Biochemist: The target is an ArsR family transcriptional regulator from Nocardioidaceae, with this sequence: MHDPEHQRAADFFRTLGHPTRMRILELLAVRDHAVHEMLEALDAEPSNLSHQLAVLRRAGLVASRRQDGEVVYSATVPEASKLVAAARAIVGDLSGRGRA

The starting binder is an antibody Fv: VH: QVQLLESGGKLVKPGGSLRLSCAASGFTFSSNPMIWIRQAPGKGLEWISYILMDNSIKIYADSLMGRFTISRDNAKNSLYLQMNSLRTEDTAVYYCARLKLNFDPSTGNGAYIDHWGQGTLVTVSS VL: DIVMTQSPLSLPVTPGEPASISCRSSQSLLSEYRKPNLEWYLQKPGQSPQLLIYLVSNRYSGVPDRFSGSGSGTDFTLKISRVEAEDAGVYYCMQENAFPFTFGGGTKVEIK

Co-folded model of the target and the binder:
Amino acid sequence: MHDPEHQRAADFFRTLGHPTRMRILELLAVRDHAVHEMLEALDAEPSNLSHQLAVLRRAGLVASRRQDGEVVYSATVPEASKLVAAARAIVGDLSGRGRA
Amino acid sequence: QVQLLESGGKLVKPGGSLRLSCAASGFTFSSNPMIWIRQAPGKGLEWISYILMDNSIKIYADSLMGRFTISRDNAKNSLYLQMNSLRTEDTAVYYCARLKLNFDPSTGNGAYIDHWGQGTLVTVSS
Amino acid sequence: DIVMTQSPLSLPVTPGEPASISCRSSQSLLSEYRKPNLEWYLQKPGQSPQLLIYLVSNRYSGVPDRFSGSGSGTDFTLKISRVEAEDAGVYYCMQENAFPFTFGGGTKVEIK
Repeated sequence: MHDPEHQRAADFFRTLGHPTRMRILELLAVRDHAVHEMLEALDAEPSNLSHQLAVLRRAGLVASRRQDGEVVYSATVPEASKLVAAARAIVGDLSGRGRA
Repeated sequence: QVQLLESGGKLVKPGGSLRLSCAASGFTFSSNPMIWIRQAPGKGLEWISYILMDNSIKIYADSLMGRFTISRDNAKNSLYLQMNSLRTEDTAVYYCARLKLNFDPSTGNGAYIDHWGQGTLVTVSS
Repeated sequence: DIVMTQSPLSLPVTPGEPASISCRSSQSLLSEYRKPNLEWYLQKPGQSPQLLIYLVSNRYSGVPDRFSGSGSGTDFTLKISRVEAEDAGVYYCMQENAFPFTFGGGTKVEIK
């Protein structure tokens, strides 16, 4: 039996399931960032950052605007940022259990 | 009960080094960005450094001139500030602080410092 | 750098009377998808700062309703409707919308 609602949710999780994209959403959960600020913070290759931002933009999870001659990004879906924060908390708890 | 406790502040000579620690309890430390802030005697508050949920992303005030390093050990619920090449103008009370992420539509999306430690005094003097 | 300018620098107040503190940013803090990261802190003598207001206008848990925050863009205000003796100290605004994160210079509230 095919379930299109669960397939769409699974695809959404695949969008979040990349280390760089999660870090972008973590940065943007704090505040908006210009592209040059994200490059510095992530120590990222420009072409790779551009690709990851495009994936997030096409998924509707970030938006860009031009401000003072710079391209600035915002996280547009608070629930996605909250989900990334929750995932970090869960992984932290699971690792703590293994250490005991 | 969220608690942040700084330690390691003491008298050091100019050019010296010092490592500050901040012990965290009462919350999931690895889920919060952390901040160091300082206050020189009789002066206002100055942001020093910011670290996300792990050691991969660290930002510093330009005024530090690369002399300080923030780090965290999430397994020990601890935040650190390594201070090198200390100068007399680094004399201050140093606070660690927790950055809270807010995702609640009724109050808005954003971030703010919700808890400060009690501070630890660093004195840099001949 | 975003400069946060507070006024007044010193504010003597009679108990029971209102007080108002202004914080002005050198650049707009407006964002389409998020509220400005703009807080108000009180530092009582000998203590670390404590949060009063977050995201411009939200009172932090346990803060009395005589405290209120407002503003947008570049102009932000903290109001105390009826000042009490325990409100004495230095008030700071702060922003985390651009690096470096910056504080206002402080407003010392004194009870006459």

Where does it sit?

Structural biologist: On the target's helix and loop from Arg23 to Asp32, a second helix spanning Pro78 to Arg88, and nearby strands. All structures and outcomes here come from prediction rather than measurement. Numbering is sequential along each chain, and I mark binder residues VH or VL, leaving the target's unmarked.

Biochemist: The first step combines VH D54M and I57L. What happens?

Structural biologist: Predicted binding is reduced, so the start remains the running best. In CDR-H2, VH Asp54 forms salt bridges with Arg23 and Arg88, whereas neutral methionine only rests against Arg88. VH position 57 trades Leu27 and Ala41 for Arg23 and Leu42, and VH Ser56 loses its hydrogen bond to Arg23. Lost charge pairing is a plausible cause, though neither mutation is isolated.

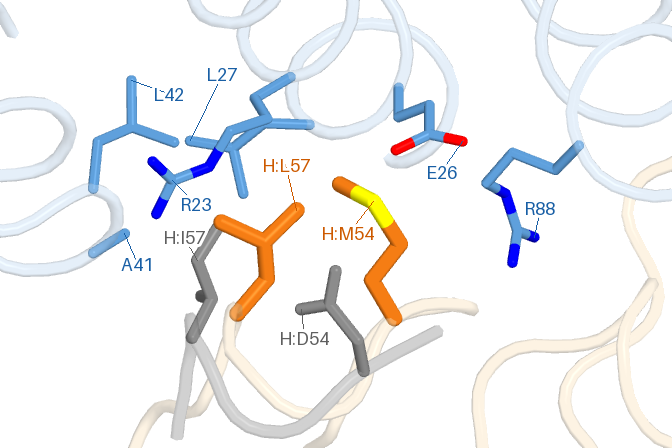
VH D54M and I57L near Arg23, Leu27 and Arg88, with old side chains gray, new ones orange and target residues blue. Throughout, dashed lines are the polar contacts of just the one model drawn; the text follows the consensus of the predictions, so the two can differ.

Biochemist: What about VH L52F with VL E96M?

Structural biologist: That ranks better and becomes the running best. In CDR-H2, VH Leu52 lies against Glu26 and Leu27, while the larger ring meets Arg23 and Glu26. VL position 96, in CDR-L3, only grazes Val30 and Arg31 either way. CDR-H3 gives up some contacts with Ala29 and Val30, but VH Pro105 reaches Glu79 and VH Asn109 hydrogen-bonds to Ser81. Either mutation could be responsible.

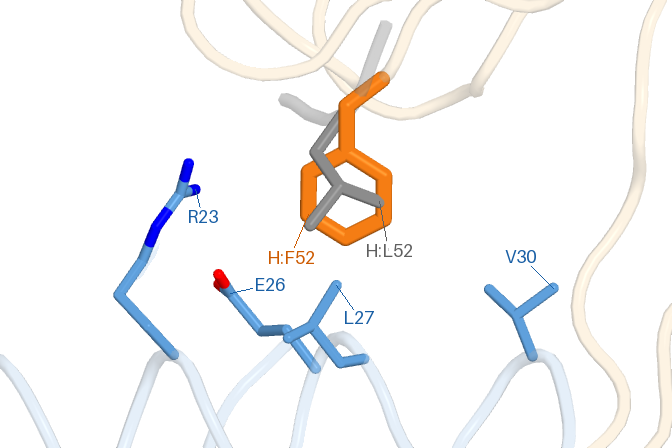
VH L52F beside Arg23, Glu26, Leu27 and Val30.

Biochemist: And VL F99K?

Structural biologist: Predicted binding is improved, and the mutation is carried forward. VL Phe99 in CDR-L3 leans on Arg31, whereas lysine hardly reaches Arg31 or Glu37. VL Phe101 now contacts Arg31, and VH Phe52 exchanges Arg23 for Val30. The benefit may come from this resettling, since the lysine makes no firm contact itself.

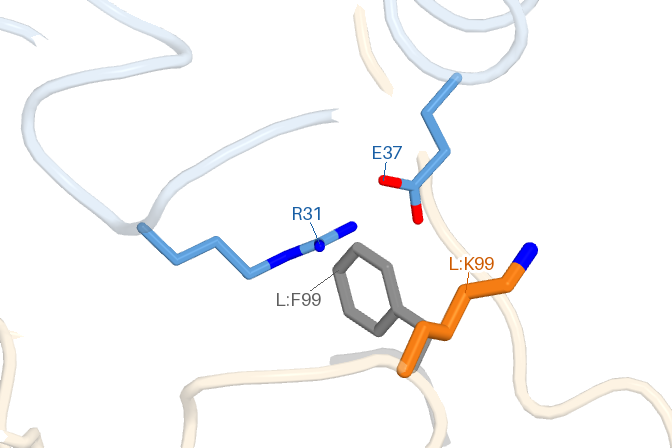
VL F99K with Arg31 and Glu37.

Biochemist: How does VH M53E fare?

Structural biologist: Predicted binding is essentially unchanged, so methionine stays. Both side chains lie against Arg88 from CDR-H2, and glutamate adds a salt bridge. The cost of stripping water from the charges may cancel their attraction.

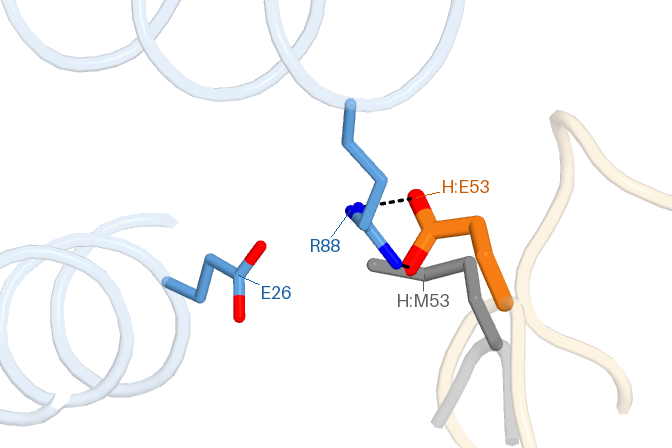
VH M53E near Glu26 and Arg88.

Biochemist: What do VL R34Y and A98S do together?

Structural biologist: They give a far poorer predicted binder. VL Arg34 in CDR-L1 hydrogen-bonds to the backbone of Leu28, Ala29 and Val30 and rests on Arg31. A helix ends there, and such ends expose carbonyl oxygens that suit arginine's charge and multiple donors. VL Ala98 in CDR-L3 only brushes Arg31, so I suspect the arginine's loss, but the variant cannot be placed reliably.

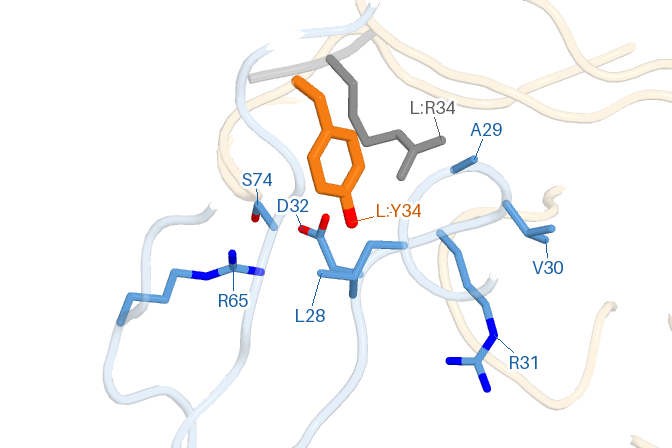
VL R34Y, laid onto the earlier design's pose, near Leu28, Ala29, Val30 and Arg31.

Biochemist: And VH G110L?

Structural biologist: It comes out far behind in the prediction. VH Gly110 in CDR-H3 just skims Ala29, and leucine finds no lasting contact. VH Leu101 leaves Val30 and VH Pro105 leaves Glu79, although VL Lys99 gains a salt bridge to Glu40. The loop may need glycine's small size or backbone freedom.

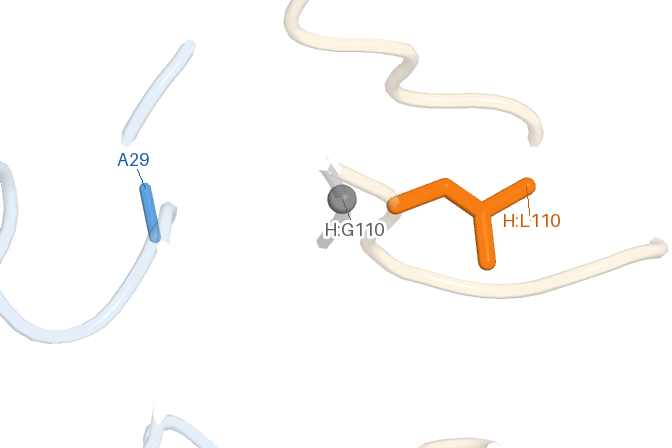
VH G110L beside Ala29.

Biochemist: What follows from VH S56E?

Structural biologist: It ranks about level and is not kept. The CDR-H2 serine hydrogen-bonds to Arg23, while glutamate simply lies against it, and VH Met53 picks up Glu26. Apparently the exchange is roughly even.

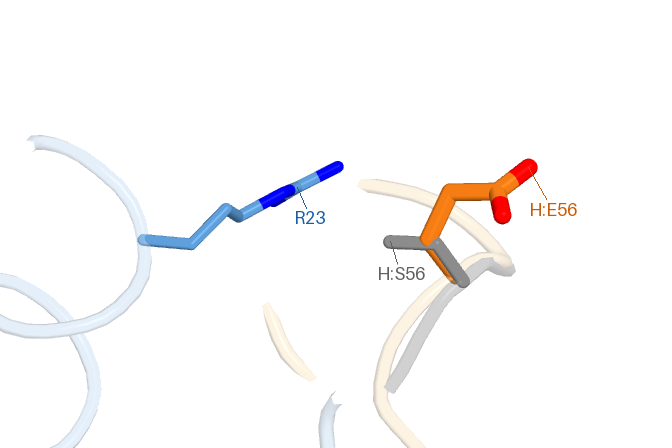
VH S56E next to Arg23.

Biochemist: How about VH F52L with VL N37L?

Structural biologist: The calculation shows no clear preference, so the running best stands. Leucine at VH 52 keeps Glu26 but lacks the ring's contacts with Leu27 and Val30. In CDR-L1, VL Asn37's hydrogen bond to the Val30 backbone gives way to leucine against Arg31. VH Tyr50 now meets Val30, perhaps compensating. That hydrogen bond seems dispensable, at least in this pairing.

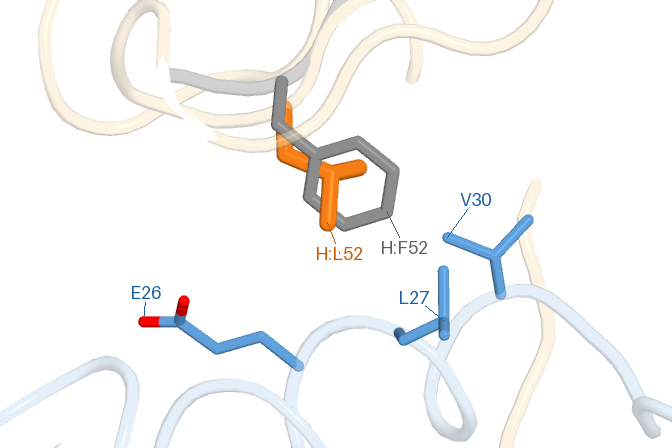
VH F52L with Glu26, Leu27 and Val30.

Biochemist: The next step pairs VH S56T with VL N37R. How does it rank?

Structural biologist: Far worse. Threonine loses the hydrogen bond to Arg23. The new arginine keeps the bond to the Val30 backbone and presses on Val30 and Arg31, but VL Arg34 loses its own bond to Val30, as VL Ser31 does to Asp32. Crowding within CDR-L1 is possible, though this step cannot separate the two mutations.

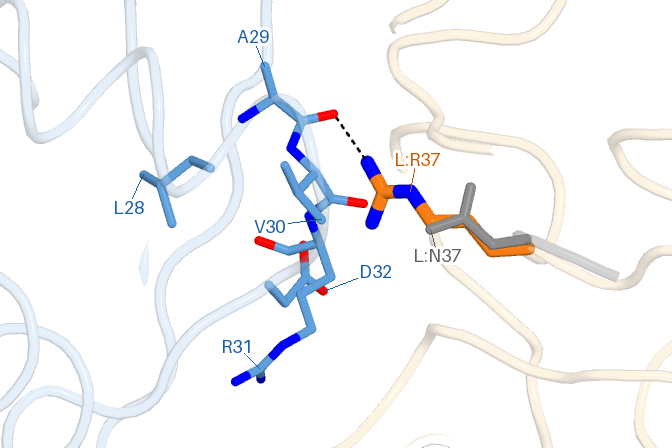
VL N37R alongside the target stretch from Leu28 to Asp32.

Biochemist: And VH F103L with VL N37I?

Structural biologist: The pair is strongly disfavored by the calculation. VH Phe103 in CDR-H3 spreads over Ser81, Lys82 and Ala85. Leucine instead meets Pro78 and Lys82, with a backbone hydrogen bond to the latter. The isoleucine trades the Val30 hydrogen bond for contact with Arg31, and VH contacts with Arg88 and Glu79 drop away. A broad ring may cover this helix better, but the branched isoleucine could also be at fault.

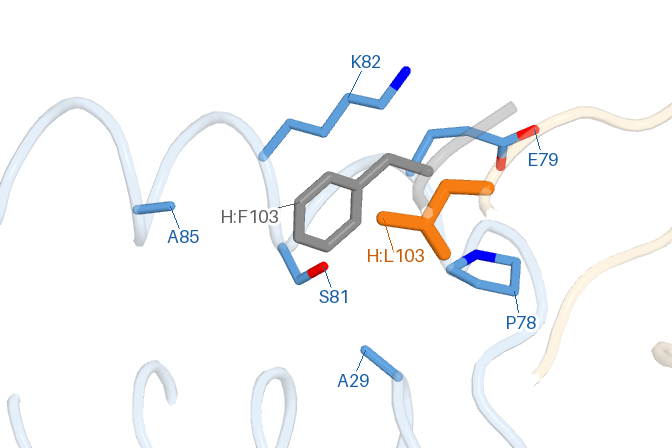
VH F103L near Pro78, Ser81, Lys82 and Ala85.

Biochemist: What about VH G108N plus VL R34F?

Structural biologist: Predicted binding is greatly reduced. VH Gly108 in CDR-H3 has only a glancing contact with Pro78, whereas VL Arg34 makes backbone hydrogen bonds that a phenyl ring cannot supply. No dependable binding mode emerges, so blaming that loss is an inference, and the glycine may matter too.

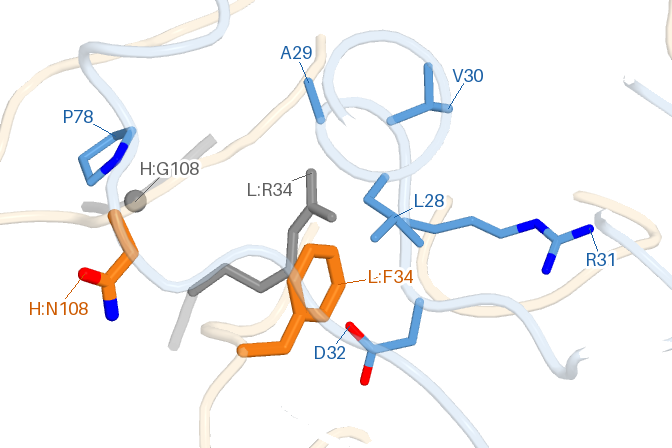
VL R34F and VH G108N with Leu28, Ala29, Val30 and Pro78.

Biochemist: What happens with VH G110A and VL S31E?

Structural biologist: This is a poorer predicted binder. VL Ser31 in CDR-L1 hydrogen-bonds to Asp32, and glutamate puts a like charge beside that aspartate instead. Alanine loses the glycine's faint touch on Ala29, and VH Leu101 again leaves Val30. Both repulsion and a disturbed CDR-H3 could contribute.

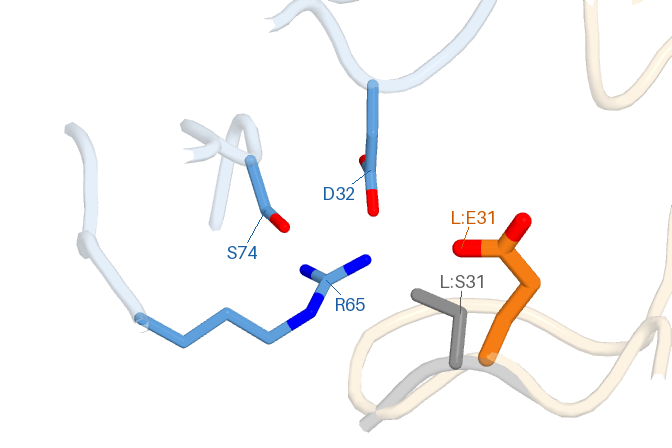
VL S31E near Asp32, Arg65 and Ser74.

Biochemist: And VH D104P?

Structural biologist: It ranks worse. The CDR-H3 aspartate scarcely reaches Pro78, and proline has no consistent contact, so the contacts don't explain the result. Proline might restrict the loop's shape.

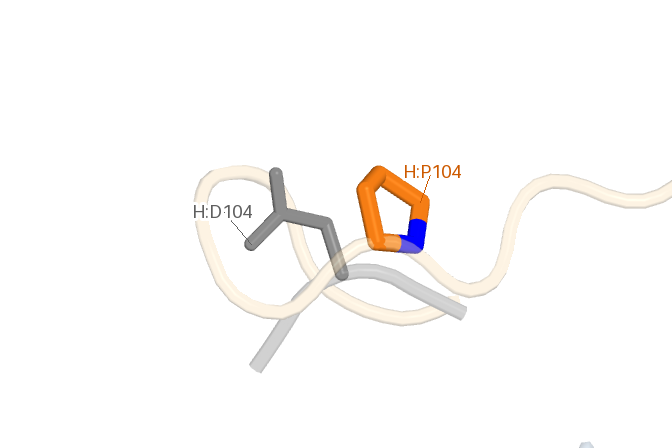
VH D104P, with no target residue close enough to be drawn.

Biochemist: How does VL Y33F compare?

Structural biologist: Predicted binding is about the same, and tyrosine is retained. Either ring sits on Ala63, Ser74 and Thr76 from CDR-L1, which suggests that the hydroxyl adds little.

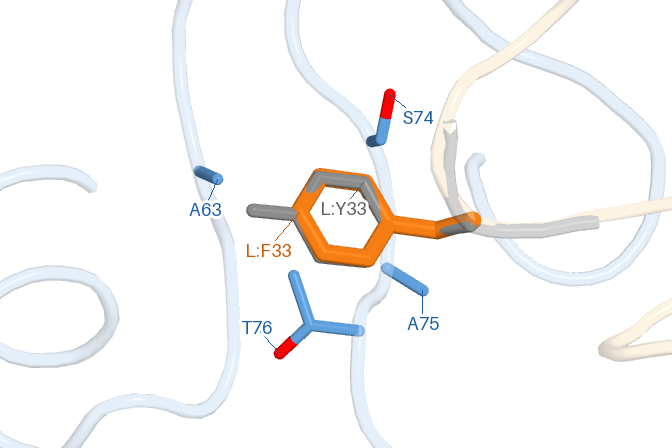
VL Y33F with Ala63, Ser74, Ala75 and Thr76.

Biochemist: What does VL N37R do alone?

Structural biologist: It falls far behind in the prediction, so it needs no help from VH S56T to do so. Arginine preserves the Val30 backbone bond and adds contact with Val30 and Arg31, while VH Leu101 loses Val30. A long, positive side chain may fit badly so close to Arg31 and VL Arg34.

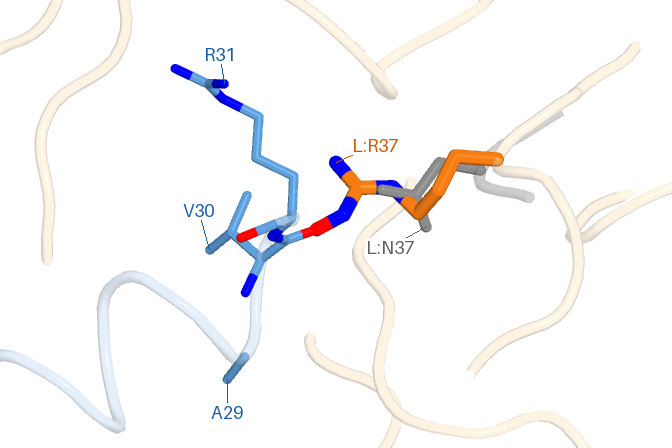
VL N37R beside Ala29, Val30 and Arg31.

Biochemist: And VH M53R with VL R34T?

Structural biologist: The calculation heavily disfavors it. Arginine brings positive charge to where VH Met53 touches Arg88, and threonine is probably too short to replace VL Arg34's bonds to the helix end. Both explanations are tentative, because the variant's position on the target is uncertain.

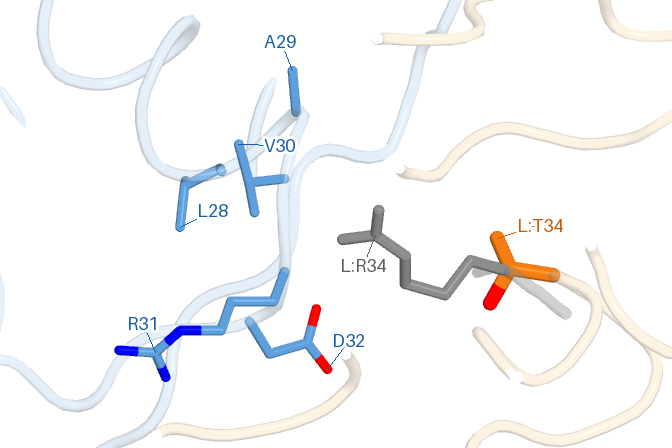
VL R34T, laid onto the earlier design's pose, with Leu28 through Asp32.

Biochemist: What about VH F52S?

Structural biologist: Predicted binding drops sharply. The ring covers Glu26, Leu27 and Val30, whereas serine holds no stable contact. VH Asp54 ends up near the like-charged Glu26, and CDR-H3 loses its Glu79 contact and Ser81 hydrogen bond. Since leucine is tolerated in an earlier pairing, hydrophobic bulk seems to be what matters.

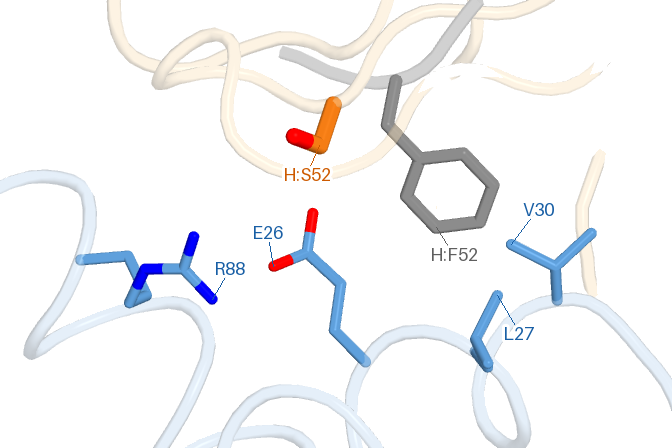
VH F52S near Glu26, Leu27, Val30 and Arg88.

Biochemist: How do VL Y33Q and R34I fare?

Structural biologist: They rank much worse. Glutamine gives up the ring's seat on Ala63, Ser74 and Thr76, merely brushing Leu28, Asp32 and Ala75. Isoleucine keeps none of the arginine's contacts, and VL Ser31 loses Asp32. A new backbone hydrogen bond between VH Gly110 and Ala29 evidently does not make up for the loosened CDR-L1.

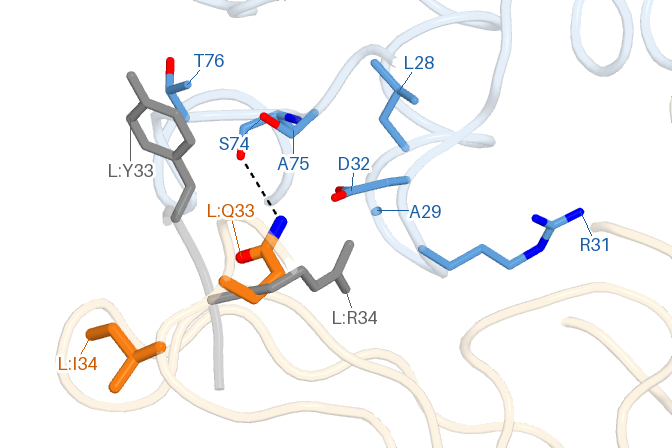
VL Y33Q and R34I near Leu28, Ala29, Asp32, Ser74 and Thr76.

Biochemist: Which design is best overall?

Structural biologist: The one carrying VH L52F, VL E96M and VL F99K, a far better predicted binder than the start: VH: QVQLLESGGKLVKPGGSLRLSCAASGFTFSSNPMIWIRQAPGKGLEWISYIFMDNSIKIYADSLMGRFTISRDNAKNSLYLQMNSLRTEDTAVYYCARLKLNFDPSTGNGAYIDHWGQGTLVTVSS VL: DIVMTQSPLSLPVTPGEPASISCRSSQSLLSEYRKPNLEWYLQKPGQSPQLLIYLVSNRYSGVPDRFSGSGSGTDFTLKISRVEAEDAGVYYCMQMNAKPFTFGGGTKVEIK

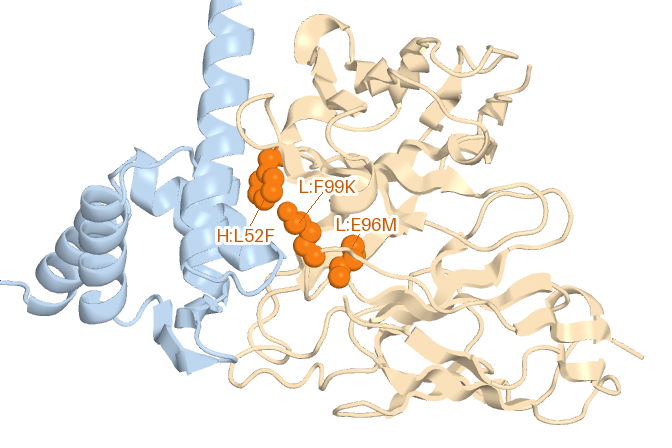
The whole final complex, with the target pale blue, the binder pale orange and the side chains that differ from the start as orange spheres.

Biochemist: So what does this target want from a binder?

Structural biologist: The predictions favor hydrogen-bond donors aimed at the backbone from Leu28 to Val30, as VL Arg34 provides. Every variant lacking that arginine ranks far worse, although each carries a second mutation. Around it, they favor an aromatic ring at VL 33, a small neutral donor at VL 31 facing Asp32, and a modest, uncharged side chain at VL 37.

On VH, they favor hydrophobic bulk at 52 and glycine at 110. Paired mutations also suggest keeping aspartate at VH 54 between Arg23 and Arg88, and phenylalanine at VH 103 against the second helix. Extra acidic residues at VH 53 or 56 bring no predicted gain. The predictions argue against arginine at VL 37, serine at VH 52, proline at VH 104, bulk at VH 110 and, less certainly, a negative charge beside Asp32.